The target is a phosphotyrosine-protein phosphatase from Micrococcaceae.

Target sequence: MLIVCTGNVCRSAYASRALQGQLGPLAPGRVEVGSAGSQPNQALRVPPPLVRLGAEAGVAGLADHRPAALQPFMIEVADLVLTATQEHMSFALRQVPQAVTRVFTVLELAELVRILDARDGRDWIPAGRGVRAFAAEAAHHRALARSTTQPLDIVDPFRGPEEGYAEMIRIMDPAVETIADALARAVTPAP

Starting minibinder sequence: MSWEEIKELIIKKFYKKYKNEKEIIKKHLKLIESVTEEELEKIIKSGSYTVAELMLTQFYYHVKEDLK

The predicted pose of the binder on its target:
């Protein structure tokens, strides 16, 4: 699966490593999480405040992260695409319109999982059917997340005060935890 | 298969998924019923969707996949 923001040094860099880290114990080796940027600068790195705050939150490897440019083939092969904002989602869909059935904002998908778990219990996710089947089932219910007043976009903390990185983590971590649990259910066969 | 036949499949699939969500049906069904093939093509090319346009495009691709 793929996570997308603008620079690929803050939001998608953090979220992909956080998600991969949580999936390690939940579903070892079953989900690969990559990231890319719509407008990366190859000279940039994950800002040192985010590396430090990420490590404090249990997210390793941010110092080694290198920005990658989003290409259409990355969207085509990804079973699920998560974006930091609705604008990033639109950018991805201009590249690969048929991916509309498997592209979400991070906050949108997290909210959708919470709504459906509360409404339908844990069985709405096709157990052991994989990430693409989970994405397709979630997409059928997309209007439920879009009918709430919850924010769908994650603000870019880049070039801002350290508090901006901390706020991004505060918003991101619960969403990543929700999505990691859902992905683990999708790739683990029912007992 | 004509555009009108494809629209009927979109409407049918939309109703099946949201049969218990009357407010969602009320909000979105009018766009799905009224859209022309040309309008949908412009929506797809733009990549910038309202919630209603996103739902329409999504169900269109679900129908296209079923017809393979």
């Amino acid at each position: 699966m793929l996570i997308v923001c603008t620079g690929n040094v803050c939001r998608s860099a953090y979220a992909s490593r956080a998600l991969q880290g949580q999936l390690g114990p939940l579903a070892p080796g079953r989900v690969e999480v990559g990231s890319a940027g719509s407008q990366p600068n190859q000279a940039l790195r994950v800002p040192p405040p985010l590396v430090r705050l990420g490590a404090e939150a249990g997210v390793a490897g941010l110092a080694d992260h290198r920005p990658a440019a989003l290409q259409p083939f990355m969207i085509e092969v990804a079973d699920l695409v998560l974006t930091a904002t609705q604008e990033h989602m639109s950018f991805a869909l201009r590249q690969v319109p048929q991916a509309v059935t498997r592209v979400f904002t991070v906050l949108e998908l997290a909210e959708l999982v919470r709504i459906l778990d509360a409404r339908d219990g844990r069985d709405w996710i096709p157990a052991g059917r994989g990430v693409r089947a989970f994405a397709a089932e979630a997409a059928h219910h997309r209007a439920l997340a879009r009918s709430t007043t919850q924010p769908l976009d994650i603000v870019d903390p880049f070039r801002g005060p350290e508090e901006g990185y901390a706020e991004m983590i505060r918003i991101m971590d619960p969403a990543v935890e929700t999505i990691a649990d859902a992905l683990a259910r999708a790739v683990t066969p029912a007992p | 298969m004509s555009w009108e036949e494809i629209k009927e499949l979109i409407i049918k699939k939309f109703y099946k998924k949201y049969k218990n969500e009357k407010e969602i049906i009320k909000k979105h069904l009018k766009l799905i019923e009224s859209v022309t093939e040309e309008e949908l093509e412009k929506i797809i090319k733009s990549g910038s969707y309202t919630v209603a346009e996103l739902m329409l495009t999504q169900f269109y691709y679900h129908v296209k996949e079923d017809l393979k």

All structures and binding outcomes here are computed predictions, and none comes from an experiment.

## Mutant 1: positions 21 and 46

Problem: The starting design is the first reference. What happens when its loop residue Glu21 changes to Tyr and Ser46, in helix 3, changes to Asp?

Solution: The mutant is expected to be a weaker binder, so the reference stays. In the reference, Glu21 forms a salt bridge with target Arg119, and Ser46 grazes target Arg94. The mutant cannot be placed reliably on the target, so its contacts are unknown, and neither change can be singled out.

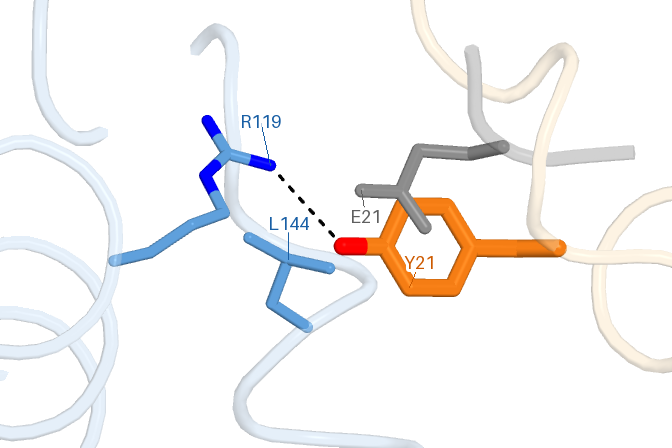
Binder Glu21 (gray) to Tyr (orange), with target Arg119 and Leu144 in blue. Dashes in these pictures mark polar contacts in a single prediction; the text goes by what most predictions agree on, which may be fewer bonds.

## Mutant 2: positions 46 and 58

Problem: How does the binder fare with Ser46 to Tyr in helix 3 and Gln58 to Trp in helix 4?

Solution: A weaker binder is expected, and both changes are dropped. Gln58 lies against target Val100, Ala139 and Arg142, hydrogen bonding to Arg142 and the Ala139 backbone, while Ser46 only brushes target Arg94. No dependable bound structure emerges for the mutant. Tryptophan may be too bulky for the space at 58, although Tyr46 could also be responsible.

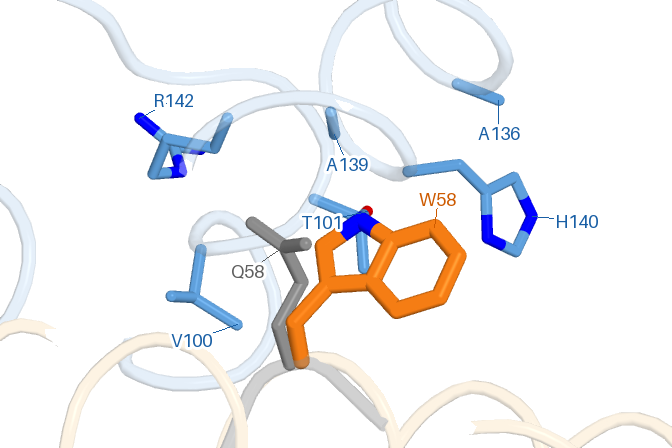
Binder Gln58 to Trp, overlaid on the reference pose, with target Val100, Ala139, His140 and Arg142.

## Mutant 3: position 58

Problem: What follows from changing binder Gln58 to Thr in helix 4?

Solution: This mutant is expected to be a far stronger binder and becomes the reference. Thr58 gives up glutamine's hydrogen bonds and its packing with target Val100 and Arg142, resting only on target Ala139. Elsewhere, binder Tyr18 gains packing against target His141 and hydrogen bonds to the backbone of His141 and Arg142. The shorter side chain plausibly lets the binder settle into a better fit, worth more than the bonds it loses.

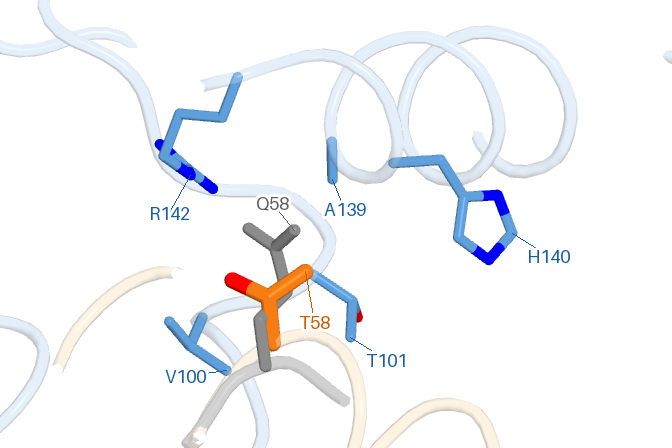
Binder Gln58 to Thr, with target Val100, Ala139, His140 and Arg142.

## Mutant 4: position 61

Problem: What is the effect of Tyr61 to Asp in the binder's helix 4?

Solution: The result is expected to be a far weaker binder, so Tyr61 stays. Its ring covers target Pro97, Gln98 and Val100, whereas the mutant has no trustworthy placement. Aspartate is probably too short to cover this largely nonpolar patch, and burying a charge there would be costly.

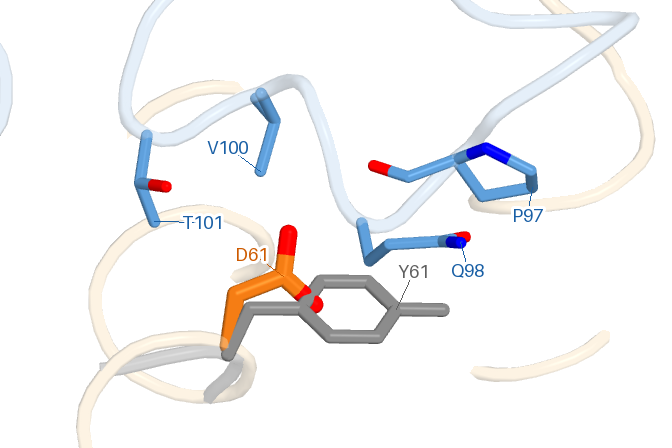
Binder Tyr61 to Asp, overlaid on the reference pose, with target Pro97, Gln98 and Val100.

## Mutant 5: positions 49 and 55

Problem: What do Tyr49 to Ile, in a loop, and Met55 to Phe, in helix 4, do to the binder?

Solution: Together they are expected to make it a much weaker binder, and neither is kept. Tyr49 rests on target Leu93, but Ile49 merely skims target Ser90. Met55 meets target Arg142 and Ala143, while Phe55 retains only Ala143. Binder Glu21 also loses its packing with target Leu144, though binder Thr58 gains a hydrogen bond to target Arg142. Lost packing is a likely cause, but the share of each change is unknown.

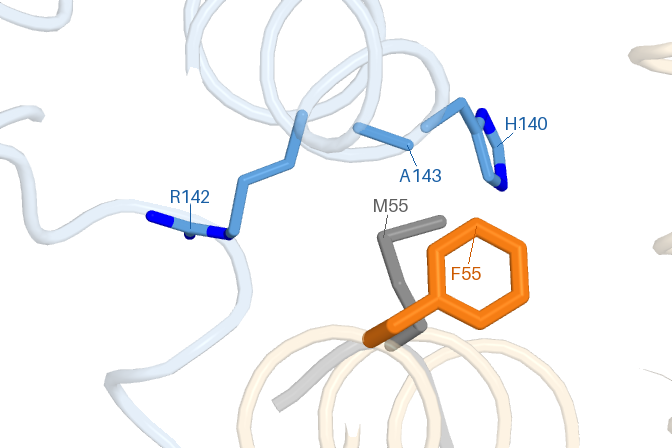
Binder Met55 to Phe, with target His140, Arg142 and Ala143.

## Mutant 6: position 54

Problem: How does Leu54 to Tyr, in the binder's helix 4, compare with the reference?

Solution: It is expected to bind about equally well, and Leu54 is retained. Leucine contacts target Met89 and Arg142, and tyrosine also reaches target Leu93, Val100 and Arg146. Nearby binder residues gain packing too. However, binder Tyr18 and His62 lose their hydrogen bonds to the backbone of target Arg142 and Ala136, respectively. The gains and losses may cancel.

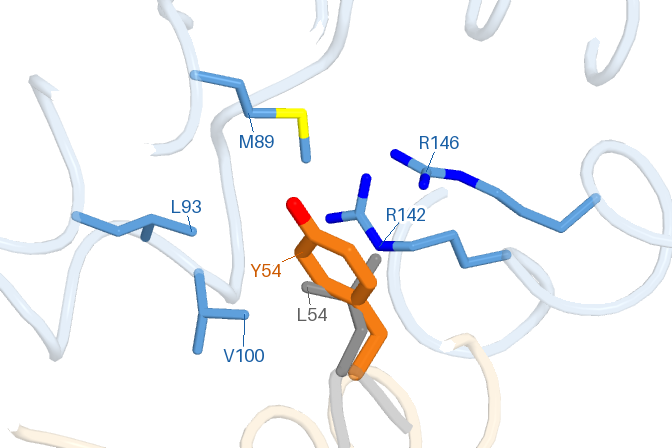
Binder Leu54 to Tyr, with target Met89, Leu93, Val100, Arg142 and Arg146.

## Mutant 7: position 17

Problem: What happens when binder Lys17, in helix 1, changes to Tyr?

Solution: A stronger binder is expected, and this mutant becomes the reference. Lys17 makes a salt bridge with target Glu137 and leans on target His140. Tyr17 gives up the bridge but lies against both His140 and His141. An aromatic ring may suit this histidine pair well enough to outweigh the salt bridge, a kind of contact that often adds little when exposed to water.

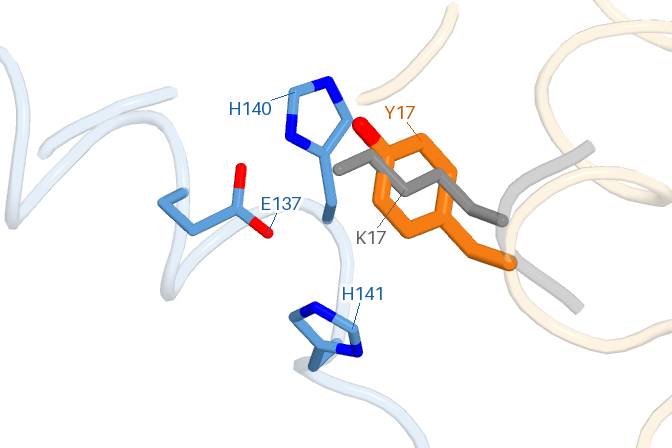
Binder Lys17 to Tyr, with target Glu137, His140 and His141.

## Mutant 8: positions 55 and 57

Problem: What comes of pairing Met55 to Thr with Thr57 to Val, both in the binder's helix 4?

Solution: The pair is expected to give a stronger binder, and both changes enter the reference. Thr55 loses methionine's packing with target Arg142 and only just reaches Ala143. Val57 sits against target Val100, which Thr57 only grazes. Valine replaces threonine's hydroxyl with a methyl group, plausibly a better match for that nonpolar neighbor, but reduced bulk at 55 could also help.

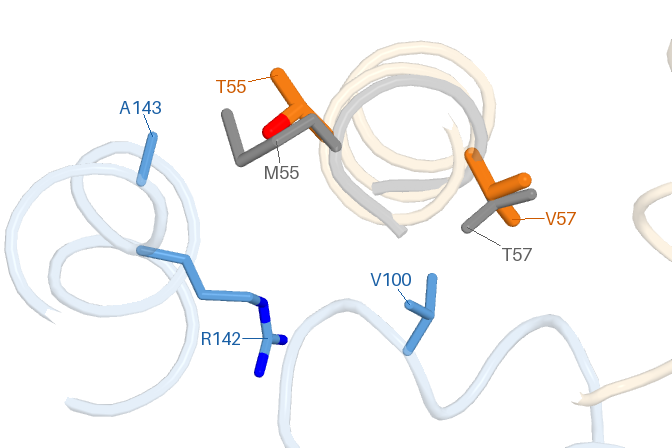
Binder Met55 to Thr and Thr57 to Val, with target Val100, Arg142 and Ala143.

## Mutant 9: positions 61 and 65

Problem: How does the binder respond to Tyr61 to Arg and Glu65 to Ala in helix 4?

Solution: It is expected to be a far weaker binder, and the reference stands. Tyr61 spans target Pro97, Gln98 and Val100, while Glu65 hardly reaches target Thr101. The mutant's bound position is too uncertain to show new contacts. Since aspartate at 61 also fares poorly, losing the ring is the likelier cause, although Ala65 may contribute.

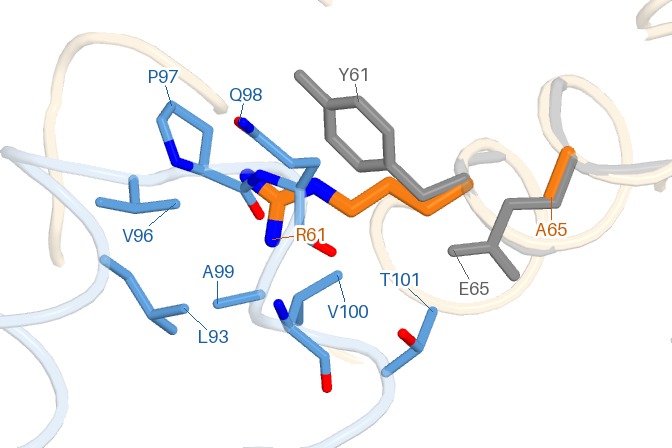
Binder Tyr61 to Arg and Glu65 to Ala, overlaid on the reference pose, with target Pro97, Gln98, Val100 and Thr101.

## Mutant 10: position 21

Problem: What is the effect of Glu21 to Asp in the loop after the binder's helix 1?

Solution: Predicted binding is about the same, so Glu21 stays. Glutamate forms a salt bridge with target Arg119 and packs against target Leu144, while the shorter aspartate makes only glancing contact with either. This suggests that neither contact is essential, at least while the residue remains acidic.

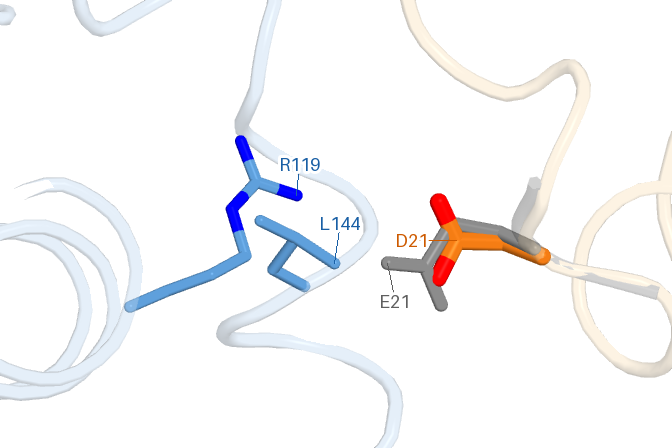
Binder Glu21 to Asp, with target Arg119 and Leu144.

## Mutant 11: positions 58 and 65

Problem: What follows from Thr58 to Gly together with Glu65 to Gln in the binder's helix 4?

Solution: The mutant is expected to be a comparable binder, and the reference is unchanged. Gly58 loses threonine's packing with target Ala139 and just skims target Val100 and Thr101. Gln65, like glutamate, grazes target Thr101, and it also brushes Gln98. Binder His62 loses its hydrogen bond to the backbone of target Ala136. Threonine's advantage over glutamine may therefore lie more in its small size than in its own contacts.

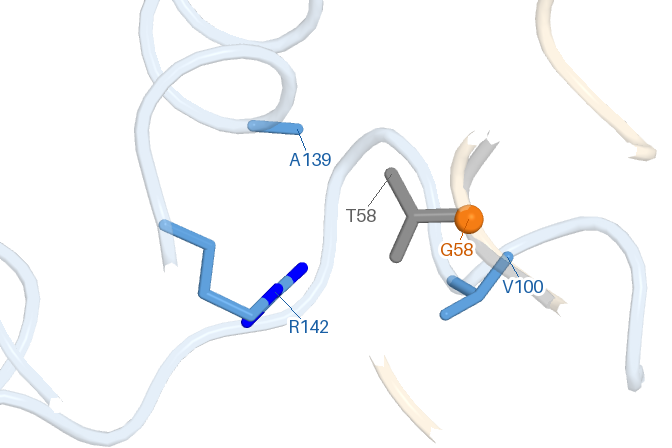
Binder Thr58 to Gly, with target Val100, Ala139 and Arg142.

## Mutant 12: position 48

Problem: What happens when the binder's loop residue Ser48 changes to Lys?

Solution: Neither a stronger nor a weaker binder is expected, and Ser48 remains. Both serine and lysine make only faint contact with target Ser90. The position seems peripheral enough to accept added length and charge.

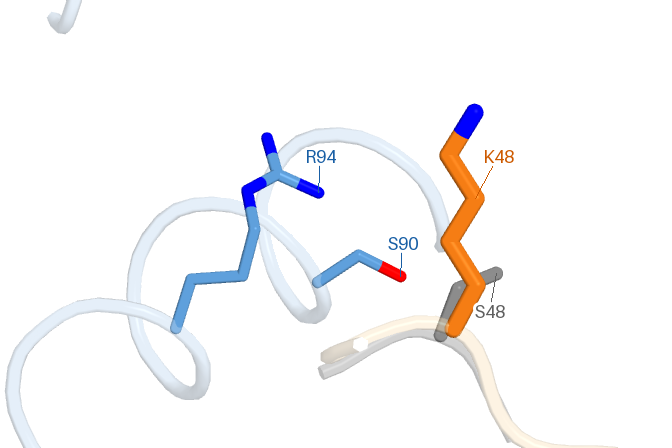
Binder Ser48 to Lys, with target Ser90 and Arg94.

## Mutant 13: positions 51 and 62

Problem: How does the binder fare with Val51 to Asp and His62 to Ser in helix 4?

Solution: It is expected to be a stronger binder and takes over as the reference. Asp51 keeps valine's packing against target Arg146 and adds a salt bridge to it. Ser62 gives up histidine's contacts with target Thr101 and Ala136, but stays against target His140 and now hydrogen bonds to it. Binder Tyr17 also gains packing and a hydrogen bond with target Glu137, and binder Leu54 reaches target Arg146. Both new polar pairings could help, and neither change is tested alone.

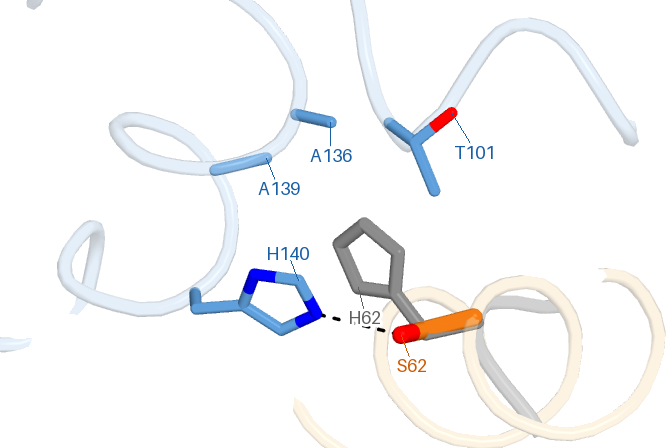
Binder His62 to Ser, with target Thr101, Ala136, Ala139 and His140.

## Mutant 14: positions 17 and 47

Problem: What do Tyr17 to Glu, in helix 1, and Gly47 to Trp, in a loop, do to the binder?

Solution: They are expected to yield a weaker binder and are not carried forward. Tyr17 lies against target Glu137, His140 and His141 and hydrogen bonds to Glu137. Glu17 still meets His140 and forms a hydrogen bond to His141, but brings its negative charge close to Glu137. Trp47 packs against target Arg94, where glycine only brushes Ser90, Leu93 and Arg94. Binder Lys13 also loses its packing with target His140. Repulsion and the missing ring at 17 are plausible causes, though Trp47 cannot be excluded.

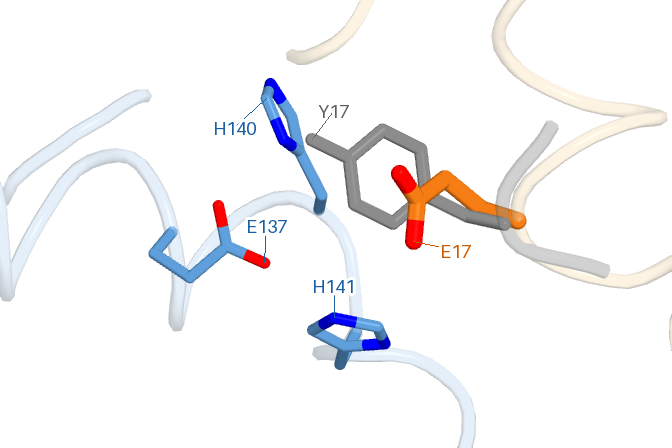
Binder Tyr17 to Glu, with target Glu137, His140 and His141.

## Mutant 15: position 57

Problem: How does Val57 to Ile, in the binder's helix 4, compare with the reference?

Solution: A binder of similar strength is expected, so Val57 is kept. Both branched, nonpolar side chains rest on target Val100, and isoleucine's extra carbon finds no new partner.

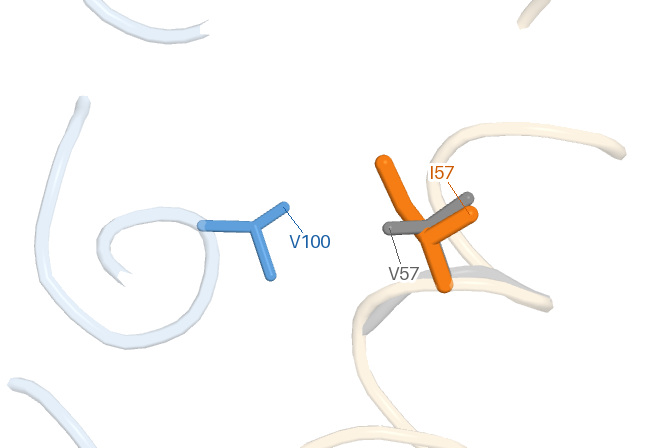
Binder Val57 to Ile, with target Val100.

## Mutant 16: position 24

Problem: What is the effect of Ile24 to Val in the binder's helix 2?

Solution: The mutant is expected to bind about as well as the reference, which keeps Ile24. Isoleucine contacts target Ala143 and Leu144, while valine retains only Ala143. The contact with Leu144 from this position appears to add little.

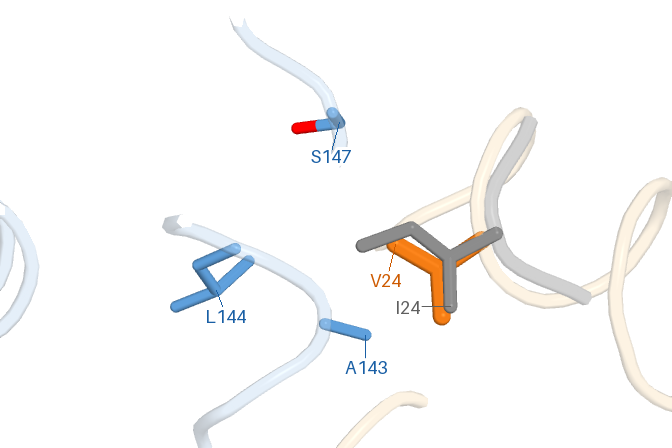
Binder Ile24 to Val, with target Ala143, Leu144 and Ser147.

## What the predictions favor

The best design overall is mutant 13, expected to be a far stronger binder than the start. It carries Lys17 to Tyr, Val51 to Asp, Met55 to Thr, Thr57 to Val, Gln58 to Thr and His62 to Ser.

Final sequence: MSWEEIKELIIKKFYKYYKNEKEIIKKHLKLIESVTEEELEKIIKSGSYTDAELTLVTFYYSVKEDLK

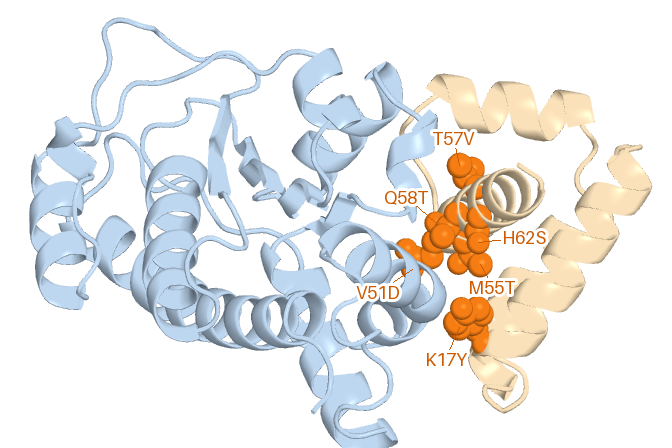
The final complex, with the target pale blue, the binder pale orange and side chains that differ from the start as orange spheres.

The predictions favor aromatic rings on two target patches. Binder Tyr61 covers target Pro97, Gln98 and Val100, while binder Tyr17 meets target Glu137, His140 and His141. Beside it, binder Tyr18 hydrogen bonds to the target backbone from His140 to Ala143, though no mutant tests it directly.

Along the binder's helix 4, they favor a small residue at 58, where threonine gives the largest predicted gain. Valine or isoleucine at 57 suits target Val100, and leucine or tyrosine at 54 suits target Met89 and Arg142. Aspartate at 51, facing target Arg146, and serine at 62, facing target His140, are supported only as a pair, as are binder Thr55 and Val57. Binder positions 21, 24 and 48 tolerate the single changes tried.

The predictions argue against replacing the ring at binder position 61 with a charged side chain. Less certainly, because the changes come in pairs, they disfavor an acid at 17, great bulk at 58, Ile49 combined with Phe55, and Tyr21 combined with Asp46.